# Substitutions in a minibinder against a hemerythrin-like protein

The target was a hemerythrin-like domain-containing protein from a Nitrospiraceae bacterium.

Target sequence: MAENRPSNVFSAPMDITHRIREGHEQILATFYGYRVSPPDSRQALVGQILHQLASHLEMVENLAFHKLRKSESGGTKLTEAIVHEHEEIKAMILNLQQFEGDDDQAFDEAFEQMMKSVRALFISEKQDLLRLIDHSLDPYPSTK

Starting binder: FEREVRAMLEVFLDMVREIIEAAIGASPEEQEAALRDLLRLVRIDAFLFRRVLRRHRRRRRRRR

Every structure and effect described here was computationally predicted, not measured.

## Trial 1: L35A

The L35A variant was predicted to associate more readily than the starting binder and became the working design. Neither side chain at this helix 2 position made steady contact with the target, so the contacts did not explain the gain.

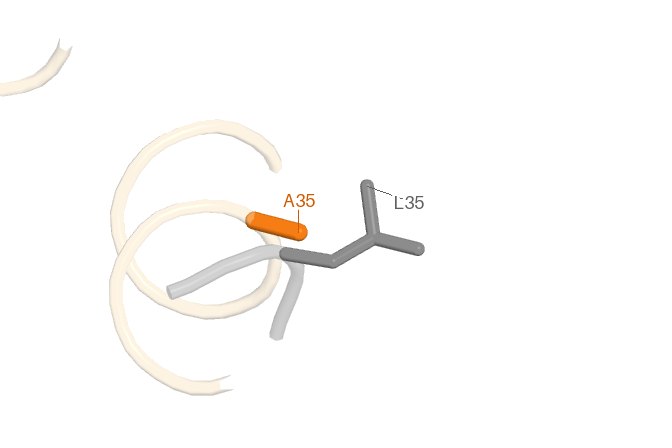
L35A, with the old side chain gray and the new one orange; target residues, blue in other close-ups, are too distant to appear. These views use one predicted model apiece and draw its polar contacts as dashes; only those that persist from model to model count as bonds in the text.

## Trial 2: A7N/R40Q

The binder bearing A7N/R40Q was predicted to stick worse than the working design and was dropped. R40 had lain against target A54, hydrogen-bonded to S55 and formed a salt bridge with E58, whereas neutral glutamine only grazed A54. Position 7, on helix 1, stayed marginal, making R40Q the likelier cause.

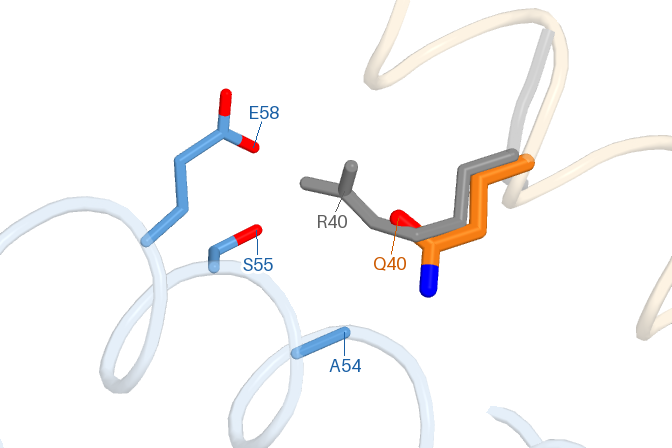
R40Q beside target A54, S55 and E58.

## Trial 3: D14R/D37Q

With D14R/D37Q, predicted binding strength grew, and both were kept. On helix 1, R14 hydrogen-bonded to target Q48, where the shorter aspartate had made no lasting contact. On helix 2, D37Q removed a negative charge near target E58, leaving only light contacts. Either the new bond or the relief of repulsion could have helped.

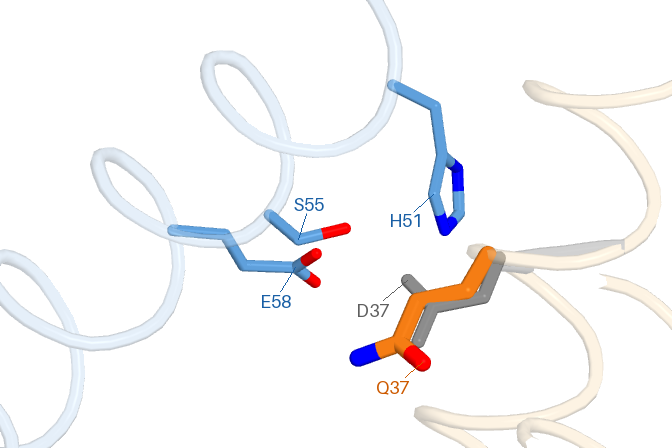
D37Q near target H51, S55 and E58.

## Trial 4: M15L/L53I

Against the working design, M15L/L53I was computed to bind more strongly and was carried forward. L15 packed against target Q48 and H51 as methionine had, while position 53 stayed out of the interface. Less flexible leucine may have fitted better, but the contacts revealed no clear cause.

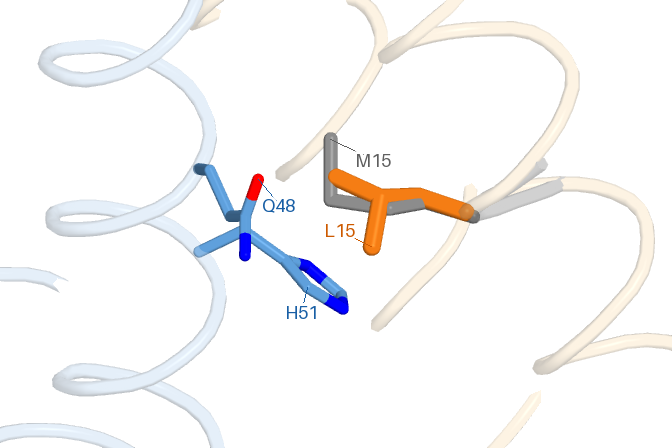
M15L with target Q48 and H51.

## Trial 5: R40Q

R40Q alone was predicted to associate less readily than the working design, so arginine stayed. Glutamine lost the salt bridge to target E58 and merely brushed A54 and I93, while binder E4 left target D40. This supported a role for a long, positive side chain at position 40.

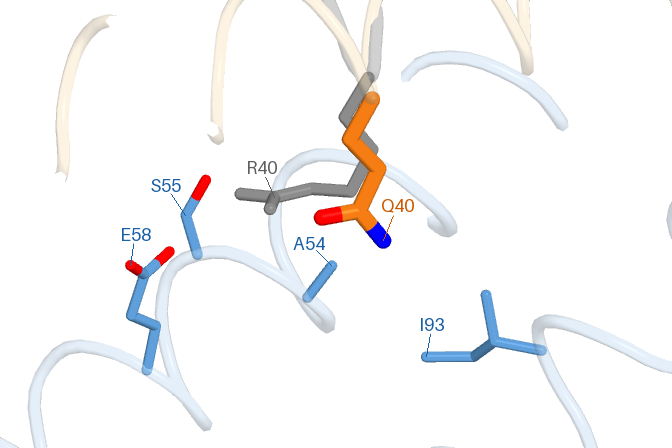
R40Q among target A54, S55, E58 and I93.

## Trial 6: A33M/L41A

The A33M/L41A binder was modelled as sticking far worse than the working design and was discarded. M33 gained packing against target E58 and N62, but A41 hardly reached target H51, leucine's former partner, and binder V11 lost target A44. Shrinking position 41 probably outweighed any benefit from methionine.

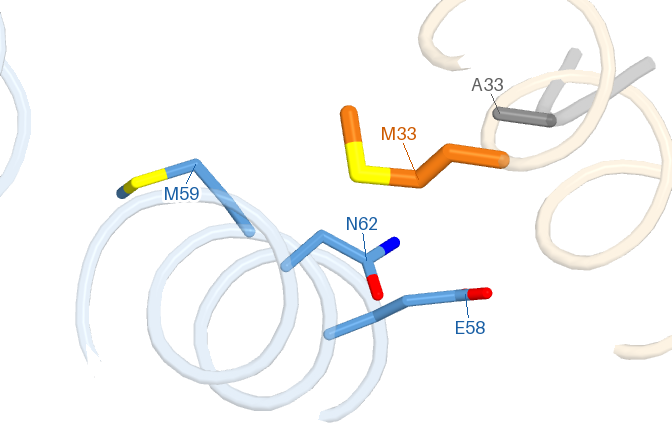
A33M beside target E58, M59 and N62.

## Trial 7: L41V

For L41V, predicted binding strength shrank sharply, and the working design kept leucine. Valine still packed against target H51, so no lost partner explained the drop. Its shorter, beta-branched side chain may have covered the ring less well or suited the helix poorly.

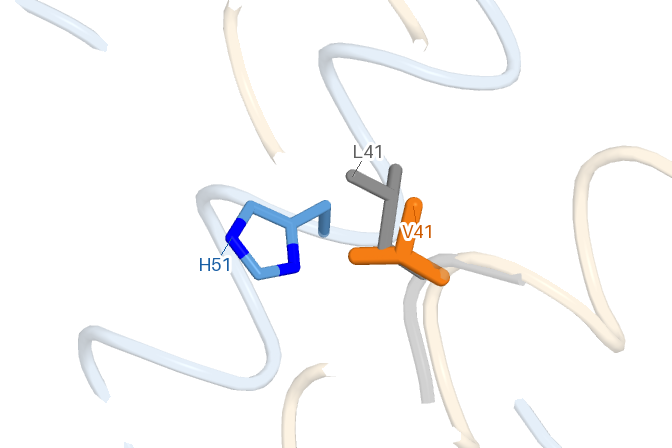
L41V next to target H51.

## Trial 8: L41F/R51K

Compared with the working design, L41F/R51K gave far weaker predicted binding and was rejected. F41 lost target H51 and only skimmed G47. K51 kept the hydrogen bond to target Q43 and the salt bridge to D108, but lost arginine's D104 bridge and F107 packing. Binder R36 also lost its bridge to target E58. Either substitution could have been responsible.

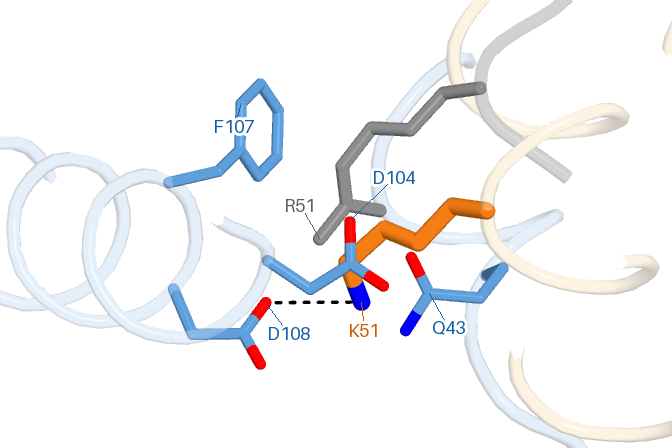
R51K with target Q43, D104, F107 and D108.

## Trial 9: L41I/R51V

The L41I/R51V variant was expected to associate far less readily than the working design and was set aside. It could not be placed reliably on the target, leaving its contacts unknown. Valine cannot supply arginine's salt bridges, and two beta-branched residues may also have destabilized helix 2.

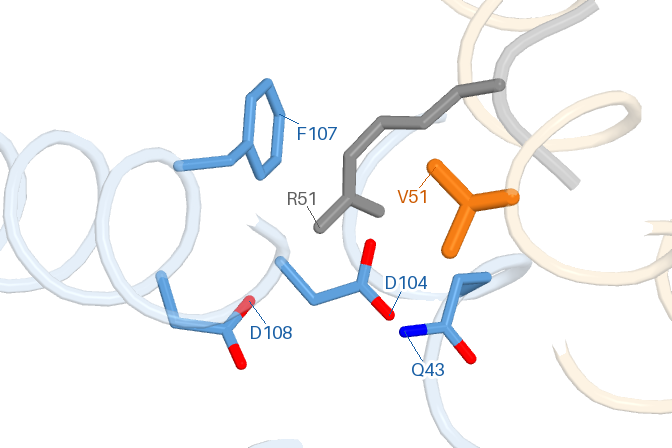
R51V with target Q43, D104, F107 and D108.

## Trial 10: F47I

The binder carrying F47I was predicted to stick far worse than the working design and was not kept. The ring on helix 2 had rested against target L96, Q97, F99 and F107; isoleucine retained only Q97. New packing nearby, including binder L48 against target F107, apparently did not compensate.

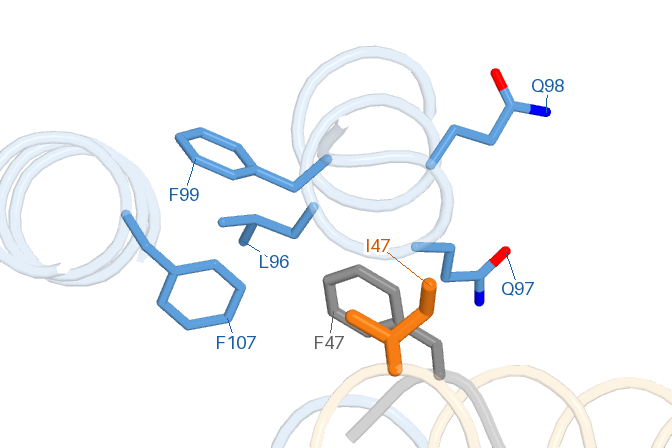
F47I beside target L96, Q97, F99 and F107.

## Trial 11: I44M

With I44M, computed binding strength fell steeply, so isoleucine stayed. In the middle of helix 2, methionine kept the contact with target L50 and added Q97, which left the loss unexplained. Its greater flexibility was one possible cost.

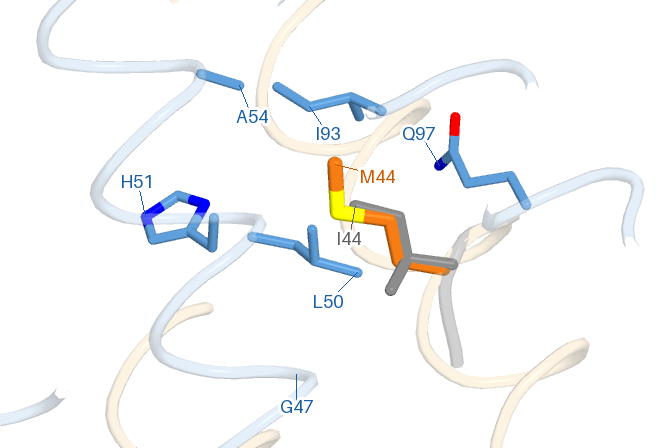
I44M among target G47, L50, H51 and Q97.

## Trial 12: Q37H

Relative to the working design, Q37H was predicted to bind more weakly and was dropped. Histidine packed against and hydrogen-bonded to target E58, which glutamine had only brushed, but binder I19 lost target H51. The ring may have gained its bond at the expense of neighbouring packing.

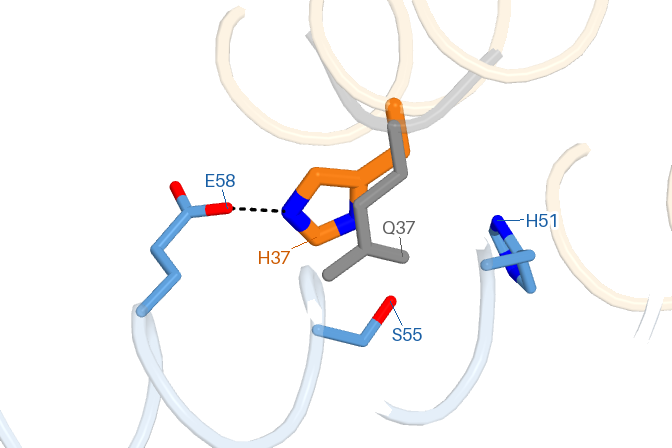
Q37H near target H51, S55 and E58.

## Trial 13: A7N/F47A/R59E

The A7N/F47A/R59E variant was predicted to associate more readily and became the working design. Where A7 had grazed target A44, N7 hydrogen-bonded to the backbone of target D40, which binder R3 now also touched. A47 kept only target Q97, while binder I44 and L48 gained target Q97 and F107, respectively. Position 59 made no steady contact before or after.

F47I had lost the same ring contacts and fared badly, so either alanine was easier to accommodate or the other substitutions covered its cost. No single substitution could be credited.

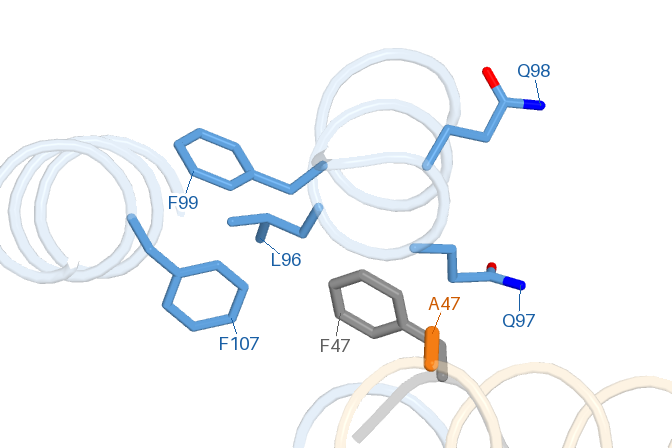
F47A beside target L96, Q97, F99 and F107.

## Trial 14: E4S/R14A/L15F

The binder with E4S/R14A/L15F, all on helix 1, was modelled as sticking far worse than the working design and was discarded. S4 added a hydrogen bond to the target D40 backbone, and F15 added target Q52. However, A14 lost the bond to target Q48, and binder V11 and I19 lost target A44 and H51. Those losses plausibly outweighed the gains.

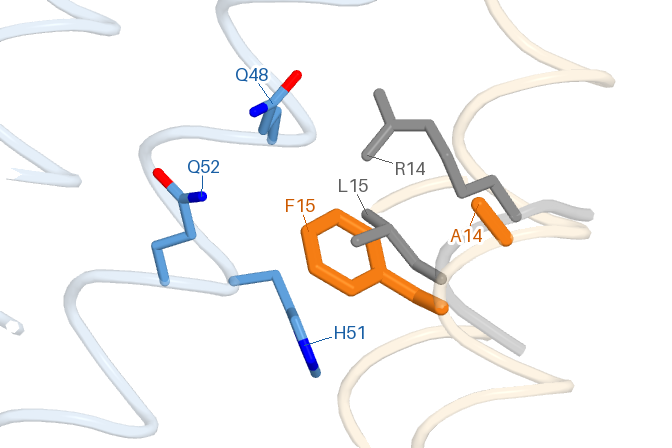
L15F and R14A with target Q48, H51 and Q52.

## Trial 15: R55Y

For R55Y, predicted binding strength dropped greatly, and arginine was retained. Both side chains touched target D104 only lightly, but binder R3 and N7 lost their hold on target D40. The bulky ring on helix 2 may have shifted how helix 1 sat.

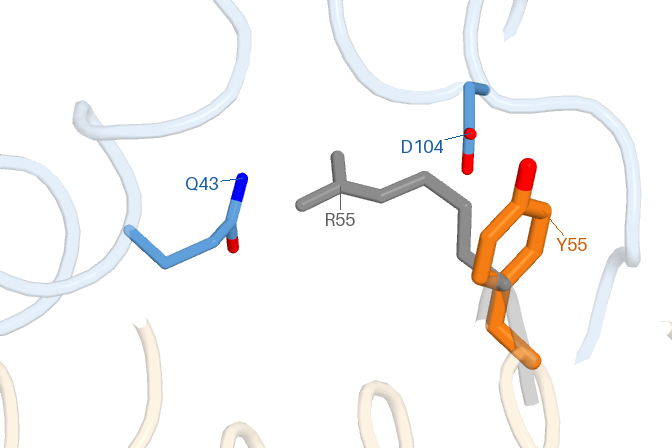
R55Y near target Q43 and D104.

## Trial 16: R51W

Against the working design, R51W was computed to bind far more weakly and was rejected. No dependable bound arrangement emerged. Arginine had combined a hydrogen bond to target Q43, a salt bridge to D104 and packing against F107, a combination that bulky, neutral tryptophan cannot reproduce.

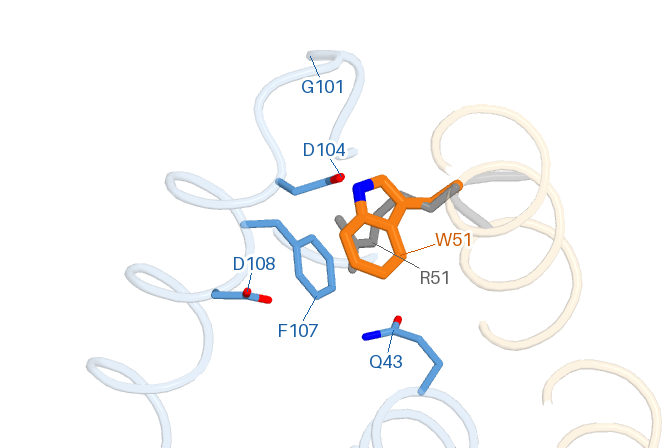
R51W laid onto the earlier design's pose, near target Q43, D104, F107 and D108.

## Trial 17: R54P

The R54P variant was predicted to associate far less readily than the working design and was dropped. Its position on the target was uncertain. Proline cannot form arginine's salt bridge to target D102 and, lacking a backbone amide hydrogen, probably disrupted helix 2 as well.

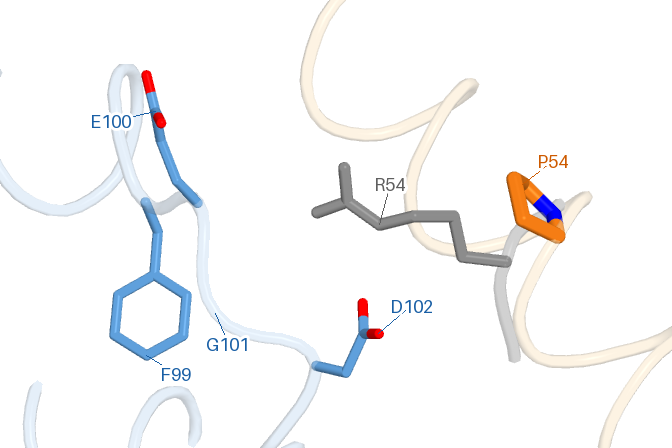
R54P laid onto the earlier design's pose, beside target F99, E100, G101 and D102.

## Trial 18: R14H/R55A

The binder bearing R14H/R55A was expected to stick worse, leaving the working design unchanged. H14 lost the hydrogen bond to target Q48, while A55 still grazed target D104 but offered no complementary charge. Either loss could have mattered, despite some new packing elsewhere.

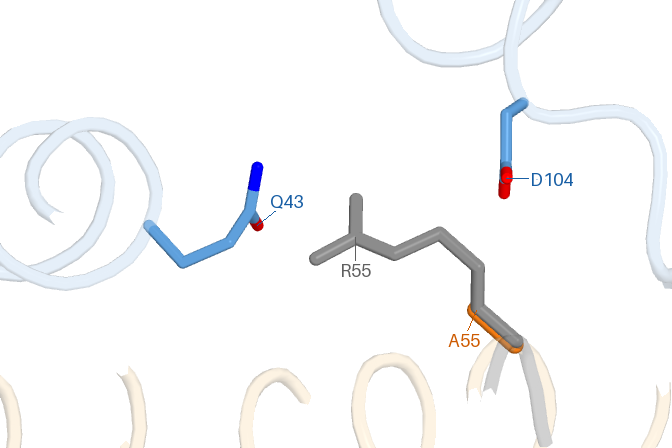
R55A near target Q43 and D104.

## The final design

The best design came from trial 13 and carried A7N/D14R/M15L/L35A/D37Q/F47A/L53I/R59E. It was predicted to bind far better than the start, with a confidently modelled interface.

Final sequence: FEREVRNMLEVFLRLVREIIEAAIGASPEEQEAAARQLLRLVRIDAALFRRVIRRHRRERRRRR

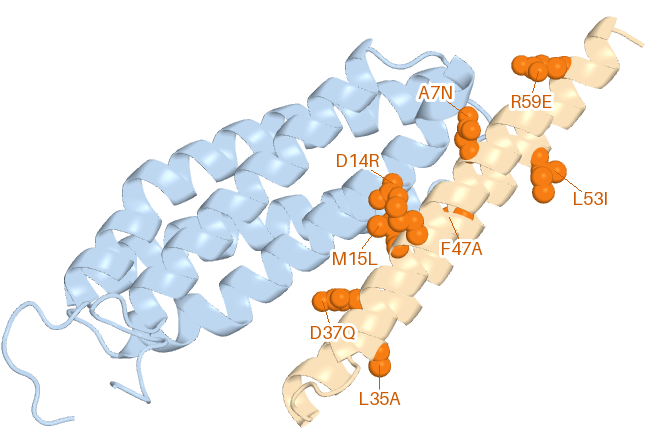
The final complex, with the target pale blue, the binder pale orange and side chains that differ from the start as orange spheres.

## What this target wants from a binder

The predictions favored a closely fitted aliphatic centre: binder L15, I19 and L41 around target H51, I44 against target L50, and L48 against target V46 and F107. Even conservative substitutions at 41 and 44 were very costly. Position 47 tolerated alanine alongside other substitutions, but not isoleucine alone.

Around that centre, they favored arginines facing acidic residues: binder R36 and R40 at target E58, R51 at target D104, and R54 and R58 at target D102. Neutral glutamine suited position 37, and on helix 1 the preferred design used N7 and R14 to hydrogen-bond to the target's D40 backbone and Q48.

The predictions argued against an acidic residue near target E58, histidine at 37, aromatic rings at 51 or 55, and proline within helix 2. Extra contacts alone were a poor guide, since several variants gained them while losing predicted affinity.